# Substitutions in an antibody Fv designed against the phosphocarrier protein HPr

Target, HPr from Eubacteriales: MTTRKVIAADIESRYEAPGAELVRIACQFQSRIMLKSGDMHINAKSIMGMMAFRPSKGMEIEITAEGDDEEEAVIGIEAFLKNDQVR

Starting Fv: VH: QVQLVQSGAEVKKPGASVKVSCKASGYTFTDYYMHWVRQAPGQGLEWMGYIHAKYDLTKYNEKFKGKATMTSDTSASTAYMELSSLRSDDTAVYYCARPDFPNPLLIAYWGQGTTVTVSS VL: DIVMTQSPSTLSASVGDRVTITCKASQSINTFLAWYQQKPGKAPKLLISDASKLQSGVPSRFSGSGSGTEFTLTISSLQPDDFATYFCQQSHRSPPTFGQGTKLEIK

Structure prediction before any mutation:
Amino acid sequence: MTTRKVIAADIESRYEAPGAELVRIACQFQSRIMLKSGDMHINAKSIMGMMAFRPSKGMEIEITAEGDDEEEAVIGIEAFLKNDQVR
Amino acid sequence: QVQLVQSGAEVKKPGASVKVSCKASGYTFTDYYMHWVRQAPGQGLEWMGYIHAKYDLTKYNEKFKGKATMTSDTSASTAYMELSSLRSDDTAVYYCARPDFPNPLLIAYWGQGTTVTVSS
Amino acid sequence: DIVMTQSPSTLSASVGDRVTITCKASQSINTFLAWYQQKPGKAPKLLISDASKLQSGVPSRFSGSGSGTEFTLTISSLQPDDFATYFCQQSHRSPPTFGQGTKLEIK
């Protein structure tokens, strides 16, 4: 099990629907992926959960992944939330 | 822009080792996985593994554990793959390749390939 | 491992023909499928990602479709430059796996 905390960057300026894109990214991985912020705790692969979660700038998000590709999953989710990849 | 330039062809005898290099340019080396893929003569493509230098993360295809060792030198923006205990069936073209974000398994950019020939 | 099976293994066609190459996955890969073109002595070139996303600089006569377990690559009007070997690759689960290839030959 791998856990990492990140503060979301301005992902709304890069993506029209950052939540939908994040679900698509999460679905690439075999691992179970959970996102937590405050009292919200959702499955990153759930579009309905992600719509309620609504990741946005300044949000502190705890990423927890468990499975054979848990490290890759955390790396990918963190990179999206930090705007590290396409700049 | 993105370029992956590999070391030249190698001819080796059975039992020897070979180390193939892949120099990256046109992007930040530590931001992306580097894959290695082989293609035996007249055959399809076979994924060998990847390395992520930033996170010191290495994954191998089970078939190549103990045969291949992948490393990198971040100061030189260069990935390496070493093959040990070479056999004639290790004769192939070996490619380094970089994926595209967000999918680490989506290979987008390829080196020119390095032919390794193993013969008595 | 997810087995990728291409059909046909060899396809003979003429310039101007419409051709279709099929790729089948042994389990669902959603839309995480890529198509590559490879010419003799050259590295593969990515044509299509995510089943249908045409890569920059790839001619619009190339198209891809499918989801789940069955995918197609279509070339609407073959040009001389299109005679090559084509591979599909699933990008859904490790290890990423390739189809055995389809050799597209001049008739």

Residues are numbered sequentially along each chain, and those of the antibody are labelled heavy or light. All structures and outcomes are computed predictions, plausible but untested by experiment.

The starting Fv covers a largely helical surface of HPr. Heavy Tyr33, Tyr50, Leu57 and Lys59 gather around target Glu72, CDR-H3 reaches target Ile25, Phe29, Ala79 and Phe80, and the light chain meets target Gln28 and Gln30. Each variant makes one substitution in the reference, the best design so far, and is compared with it.

## Heavy Phe101 to Ile

When introduced into the starting Fv, heavy Phe101 to Ile is predicted to impair binding severely. The phenylalanine, in CDR-H3, rests against target Ala79, Phe80 and Gln85, whereas the variant cannot be placed reliably on HPr. Isoleucine is also hydrophobic, which suggests that the ring's size and flat shape matter.

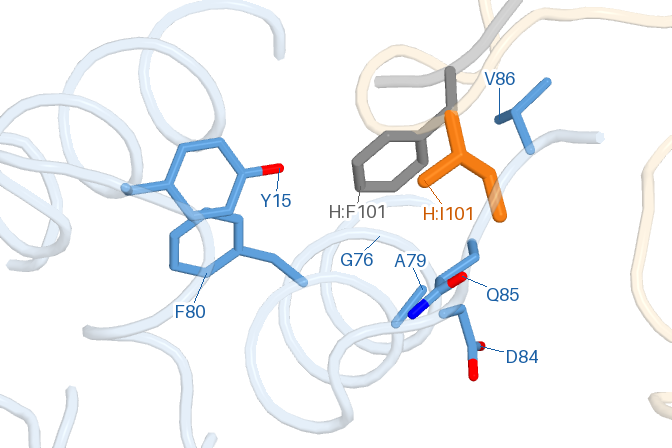
Heavy Phe101 to Ile, with the old side chain in gray, the new in orange, and target residues, including Ala79, Phe80 and Gln85, in blue. Throughout, dashed lines are the polar contacts of just the one model drawn; some don't hold up in repeat predictions, and the text doesn't count them.

## Heavy Leu57 to Gln

Heavy Leu57 to Gln seems to diminish predicted affinity sharply. This CDR-H2 leucine lies against target Glu71 and Glu72, and no dependable complex emerges with glutamine. Glutamate has a hydrocarbon stem beneath its charge, which leucine may cover better than a polar amide can.

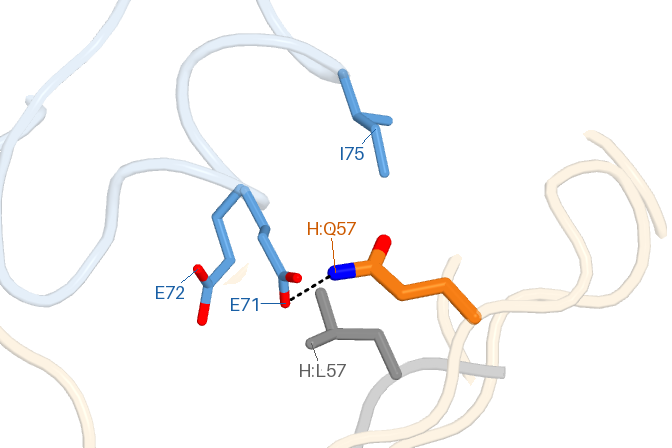
Heavy Leu57 to Gln, with target Glu71, Glu72 and Ile75.

## Heavy Tyr33 to Arg

When heavy Tyr33 to Arg is introduced into the reference, modelled binding is greatly weakened. The CDR-H1 tyrosine leans on target Glu72. Arginine could in principle pair with that acid, but the variant has no well-defined binding mode, so opposite charge appears a poor replacement for the ring's packing.

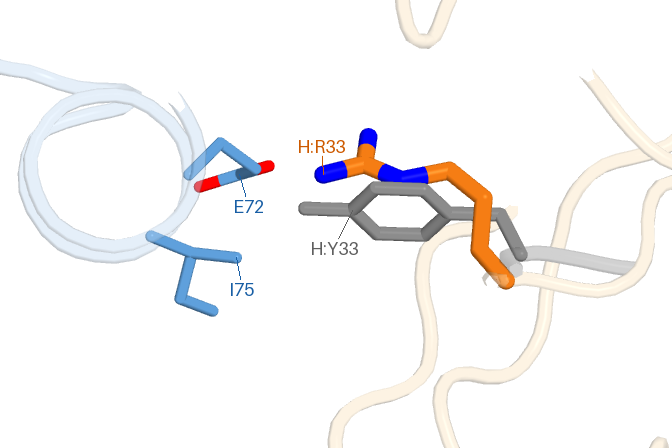
Heavy Tyr33 to Arg, with target Glu72 and Ile75.

## Heavy Tyr55 to Ile

Heavy Tyr55 to Ile is expected to impair binding substantially. The CDR-H2 tyrosine covers target Ile75, a hydrophobic partner well suited to a ring. The shorter isoleucine may fail to span the gap, although the variant's placement is too uncertain to show this.

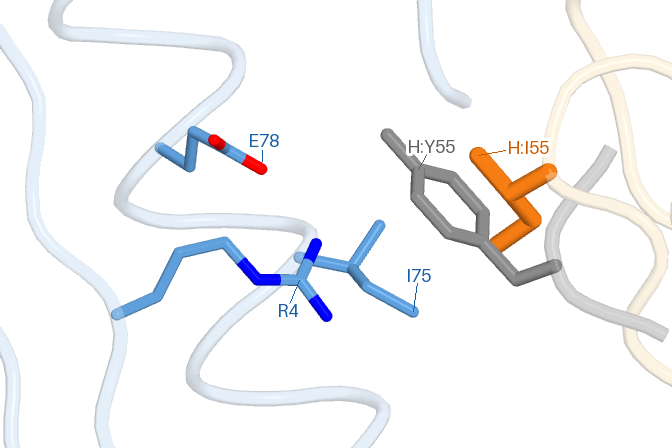
Heavy Tyr55 to Ile, with target Arg4, Ile75 and Glu78.

## Heavy Phe101 to Val

For heavy Phe101 to Val, the prediction is much weaker binding than in the reference. The ring that meets target Ala79, Phe80 and Gln85 is removed, and again no reliable complex results. Like isoleucine, valine branches near the backbone and probably cannot cover this patch.

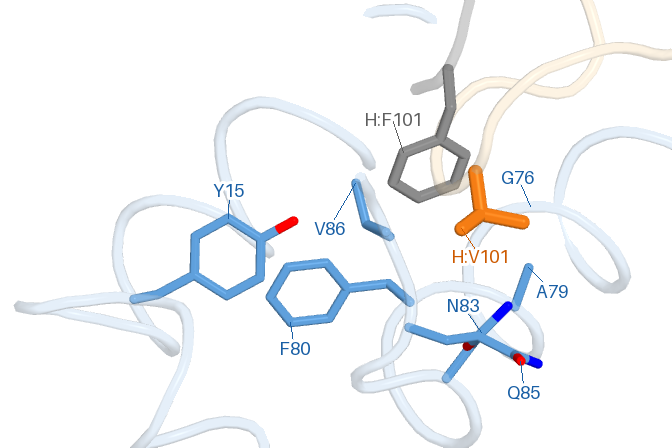
Heavy Phe101 to Val, with target residues including Ala79, Phe80 and Gln85.

## Heavy Tyr32 to Trp

In this Fv, heavy Tyr32 to Trp has no appreciable effect on predicted binding. The CDR-H1 tyrosine only grazes target Gln85, while the larger indole lies against both Gln85 and Arg87. Added contact near the target's C-terminus apparently brings little, and tyrosine is retained.

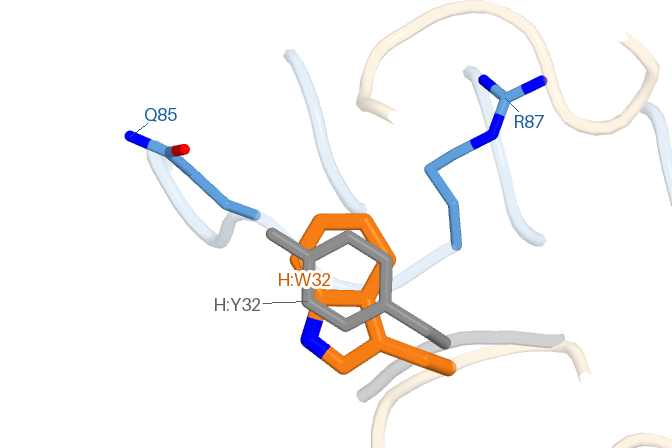
Heavy Tyr32 to Trp, with target Gln85 and Arg87.

## Heavy Leu57 to Tyr

Heavy Leu57 to Tyr appears to diminish computed affinity greatly. Leucine's fit against target Glu71 and Glu72 gives way to an uncertain arrangement of the two proteins. Since both glutamine and tyrosine fare badly, the position seems to prefer a moderately sized aliphatic side chain.

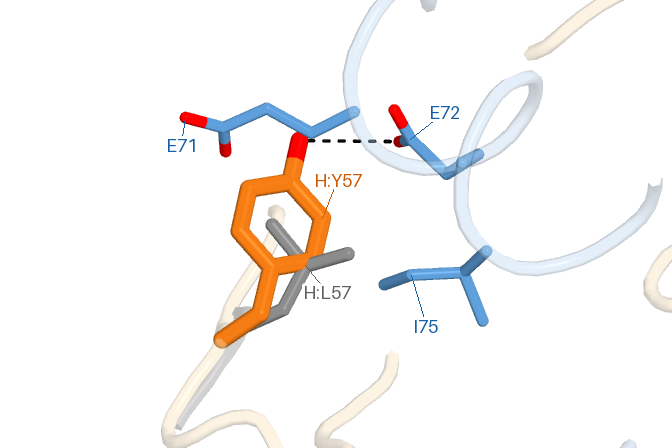
Heavy Leu57 to Tyr, with target Glu71, Glu72 and Ile75.

## Heavy Tyr50 to His

With heavy Tyr50 to His in the reference, predicted binding is severely weakened. This CDR-H2 tyrosine both presses against target Glu72 and hydrogen bonds to it, whereas the variant finds no convincing placement. Histidine can also donate a hydrogen bond, but may be too short to reach the carboxylate.

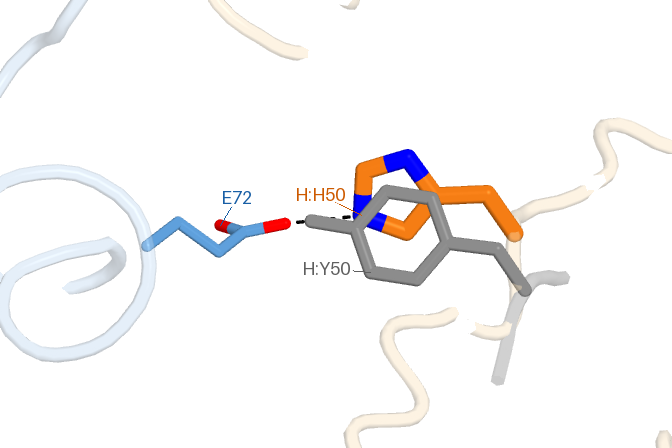
Heavy Tyr50 to His, with target Glu72.

## Light Arg93 to Leu

Light Arg93 to Leu is expected to impair binding. The CDR-L3 arginine hydrogen bonds to the backbone of target Gln28 and lies along Gln30, while leucine, with no side-chain donor, merely rests on Gln28.

The light Ser91 backbone gains a hydrogen bond to target Gln28, but heavy Tyr33 and Asn103 lose their packing on target Glu72 and Gln28, respectively, and heavy Lys59 loses its bond to the target Asp68 backbone. The arginine may therefore help to seat both chains.

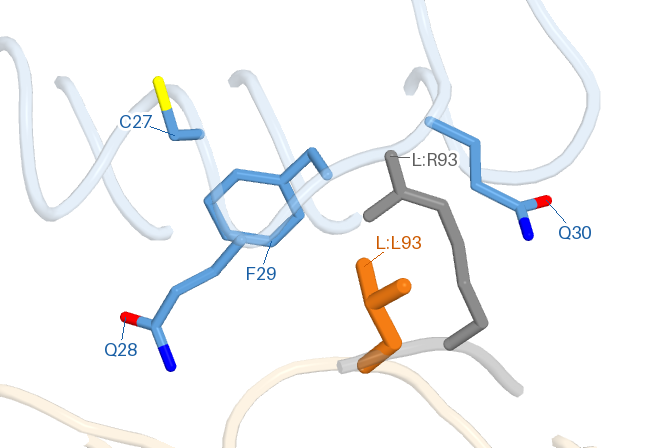
Light Arg93 to Leu, with target Cys27, Gln28, Phe29 and Gln30.

## Light His92 to Tyr

For light His92 to Tyr, the prediction is improved binding relative to the reference. The CDR-L3 histidine only brushes target Cys27 and Gln28, whereas tyrosine lies against target Gln30 and hydrogen bonds to it. Its longer reach and hydroxyl plausibly suit this polar loop, outweighing the loss of packing between heavy Asn103 and target Gln28. The variant becomes the reference.

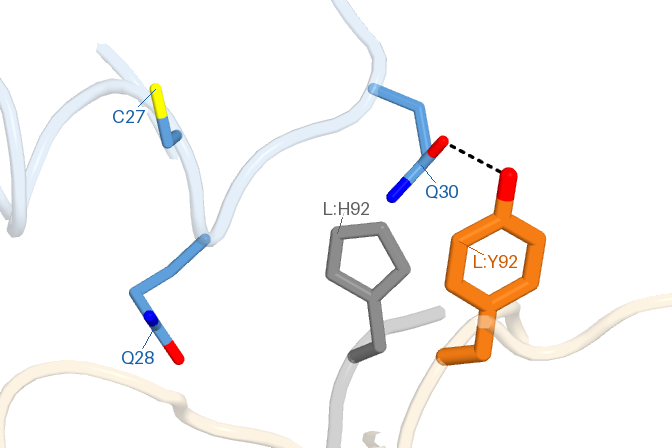
Light His92 to Tyr, with target Cys27, Gln28 and Gln30.

## Light Thr31 to Ser

When introduced into this Fv, light Thr31 to Ser is predicted to impair binding severely. The CDR-L1 threonine has no persistent contact with HPr, yet removing its methyl group leaves no trustworthy complex. The contacts do not explain this result, and threonine stays.

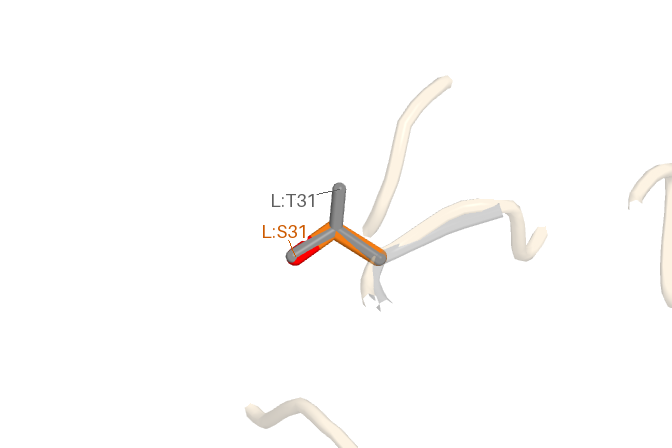
Light Thr31 to Ser, with the variant laid onto the earlier design's pose and no target residue near enough to draw.

## Light Ser94 to Tyr

Light Ser94 to Tyr seems to diminish modelled affinity. The CDR-L3 serine makes no lasting target contact, while tyrosine reaches target Glu72. The heavy chain already engages that glutamate, so another ring may crowd it or screen it from water without compensation. The substitution is dropped.

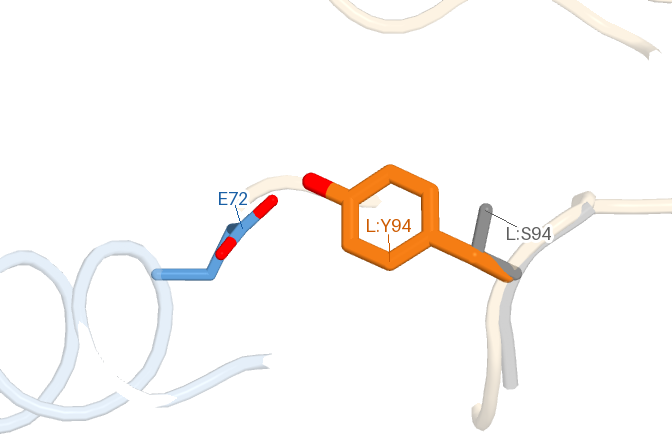
Light Ser94 to Tyr beside target Glu72, with the old binder laid onto the new pose.

## Heavy Arg98 to Gln

When heavy Arg98 to Gln is introduced into the reference, predicted binding is improved. Neither residue, at the base of CDR-H3, contacts HPr consistently in this comparison. Elsewhere, the light Tyr92 backbone gains a hydrogen bond to target Gln28, but heavy Tyr32 loses its bond to the target Val86 backbone, light Arg93 leaves target Gln30, and heavy Lys54 approaches the like-charged target Lys82.

These mixed shifts give no clear explanation. Removing a positive charge may ease the approach of target Arg87. The variant, which also carries light Tyr92, becomes the reference.

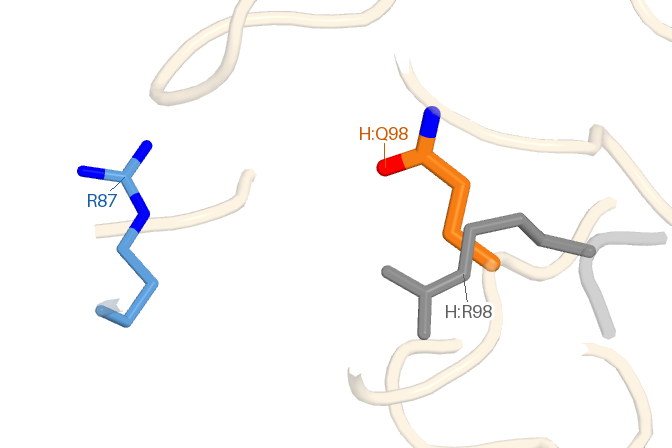
Heavy Arg98 to Gln, with target Arg87.

## Heavy Pro104 to Tyr

Heavy Pro104 to Tyr is expected to improve binding. In the reference, this CDR-H3 proline only skims target Gln28, whereas tyrosine fits against target Phe29 and Glu72. The ring probably helps by bridging these two parts of the site.

Heavy Tyr33 regains target Glu72, heavy Lys59 its bond to the target Asp68 backbone, and light Arg93 its packing on target Gln30, although the light Tyr92 backbone releases target Gln28. The substitution is carried into the reference.

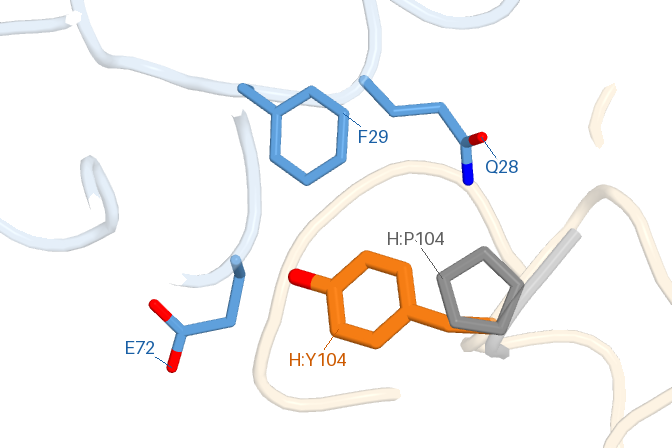
Heavy Pro104 to Tyr, with target Gln28, Phe29 and Glu72.

## Light Gln55 to Glu

For light Gln55 to Glu, predicted binding is essentially unchanged. Neither side chain engages HPr steadily from this CDR-L2 position, so the new charge has no evident partner. Heavy Val2 loses contact with target Arg87, and light Arg93 moves away from the like-charged target Lys45. The reference stands.

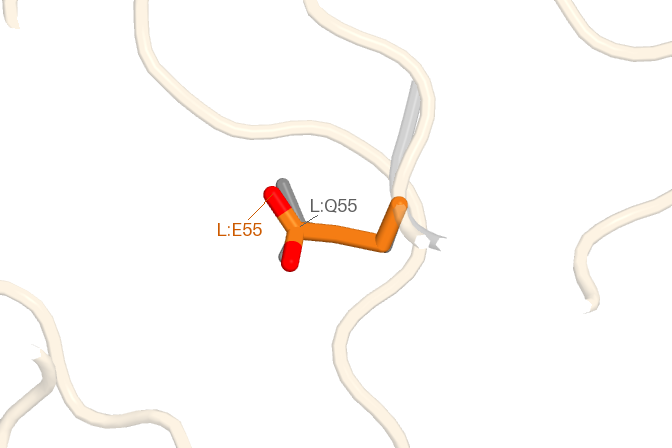
Light Gln55 to Glu, with no target residue near enough to draw.

## Light Thr31 to Ser

Introduced into the current Fv, light Thr31 to Ser has little effect on computed binding. Threonine now hydrogen bonds to target Arg24, and serine, which shares its hydroxyl, does likewise. Light Arg93 again parts from target Lys45. Threonine is kept, but the contrast with the earlier result suggests that the methyl group's importance depends on the rest of the interface.

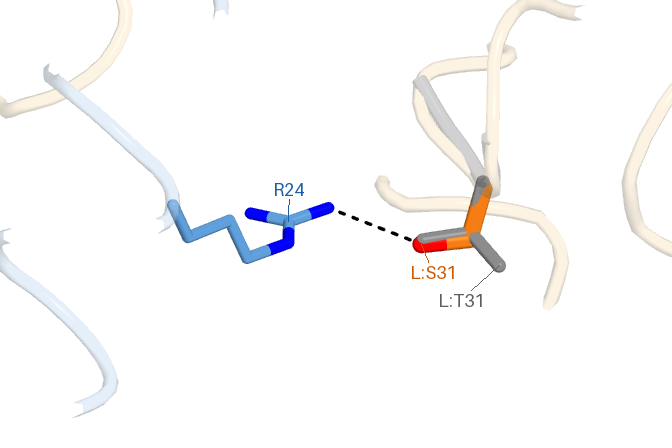
Light Thr31 to Ser, with target Arg24.

## Heavy Tyr32 to Asp

Heavy Tyr32 to Asp seems to leave predicted affinity intact. Both residues lie against target Gln85 and Arg87, but aspartate trades a hydrogen bond to the target Val86 backbone for a salt bridge with Arg87. Heavy Phe101 loses target Arg14, light Tyr92 loses its bond to the target Cys27 backbone, and light Arg93 leaves target Lys45. Gains and losses may cancel, and tyrosine remains.

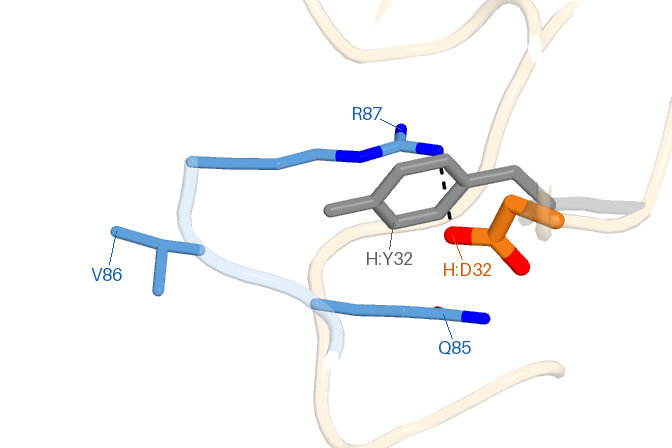
Heavy Tyr32 to Asp, with target Gln85, Val86 and Arg87.

## Heavy Phe101 to Gln

When heavy Phe101 to Gln is introduced into the reference, modelled binding is weakened. Phenylalanine nestles among target Arg14, Ala79, Phe80 and Gln85, whereas glutamine makes only glancing contact with Ala79, Asp84 and Gln85. Heavy Asp31 also loses its packing on target Gln85, and light Tyr92 its bond to target Cys27. Heavy Tyr33 gains target Ile75 and light Arg93 leaves target Lys45, without making up the difference. As with isoleucine and valine, the missing ring is the likely cause, and phenylalanine stays.

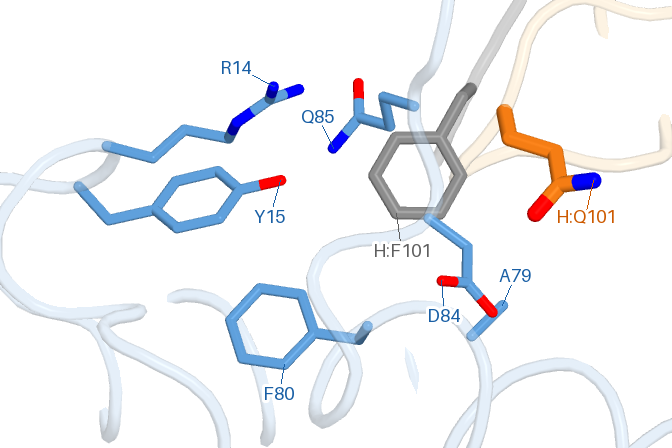
Heavy Phe101 to Gln, with target residues including Arg14, Ala79, Phe80 and Gln85.

## The final design

The best design combines light His92 to Tyr, heavy Arg98 to Gln and heavy Pro104 to Tyr. It is predicted to bind far better than the starting Fv, with a confidently modelled interface.

Final Fv: VH: QVQLVQSGAEVKKPGASVKVSCKASGYTFTDYYMHWVRQAPGQGLEWMGYIHAKYDLTKYNEKFKGKATMTSDTSASTAYMELSSLRSDDTAVYYCAQPDFPNYLLIAYWGQGTTVTVSS VL: DIVMTQSPSTLSASVGDRVTITCKASQSINTFLAWYQQKPGKAPKLLISDASKLQSGVPSRFSGSGSGTEFTLTISSLQPDDFATYFCQQSYRSPPTFGQGTKLEIK

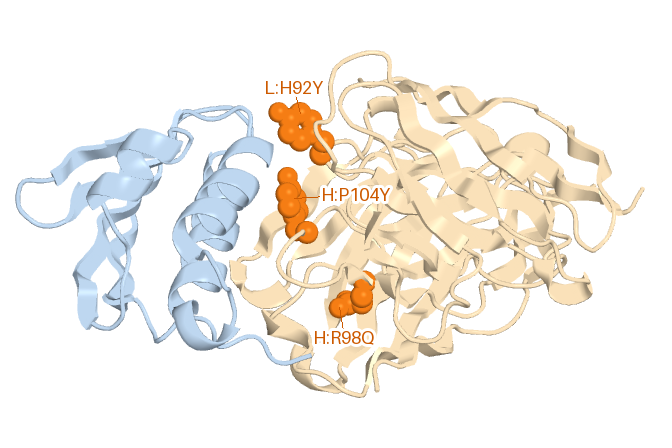
The whole final complex, with HPr in pale blue, the Fv in pale orange, and side chains that differ from the start as orange spheres.

## What HPr asks of a binder

The predictions favor close packing along the target surface from Glu71 to Phe80. Target Glu72 is best served by the ring of heavy Tyr33, the long hydrogen-bond donor of heavy Tyr50 and the aliphatic heavy Leu57, alongside a salt bridge from heavy Lys59, which is never varied. Aromatic side chains are also favored at heavy 55 against target Ile75, at heavy 101 against target Ala79 and Phe80, and at heavy 104 between target Phe29 and Glu72.

Around target Cys27 to Gln30, the predictions favor long side chains that both pack and hydrogen bond. Light Tyr92 and Arg93 fill this role, and both bond to the target backbone in the final complex. Neutral glutamine is preferred to arginine at heavy 98, where it ultimately hydrogen bonds to target Arg87. Heavy 32 and light 55 tolerate the substitutions tried without benefit, while tolerance at light 31 varies with the background.

The predictions disfavor replacing the established aromatic contacts with shorter or non-aromatic side chains, making heavy 57 polar or bulky, giving up light Arg93 for leucine, and adding a ring at light 94. An extra contact or a complementary charge does not by itself improve predicted binding.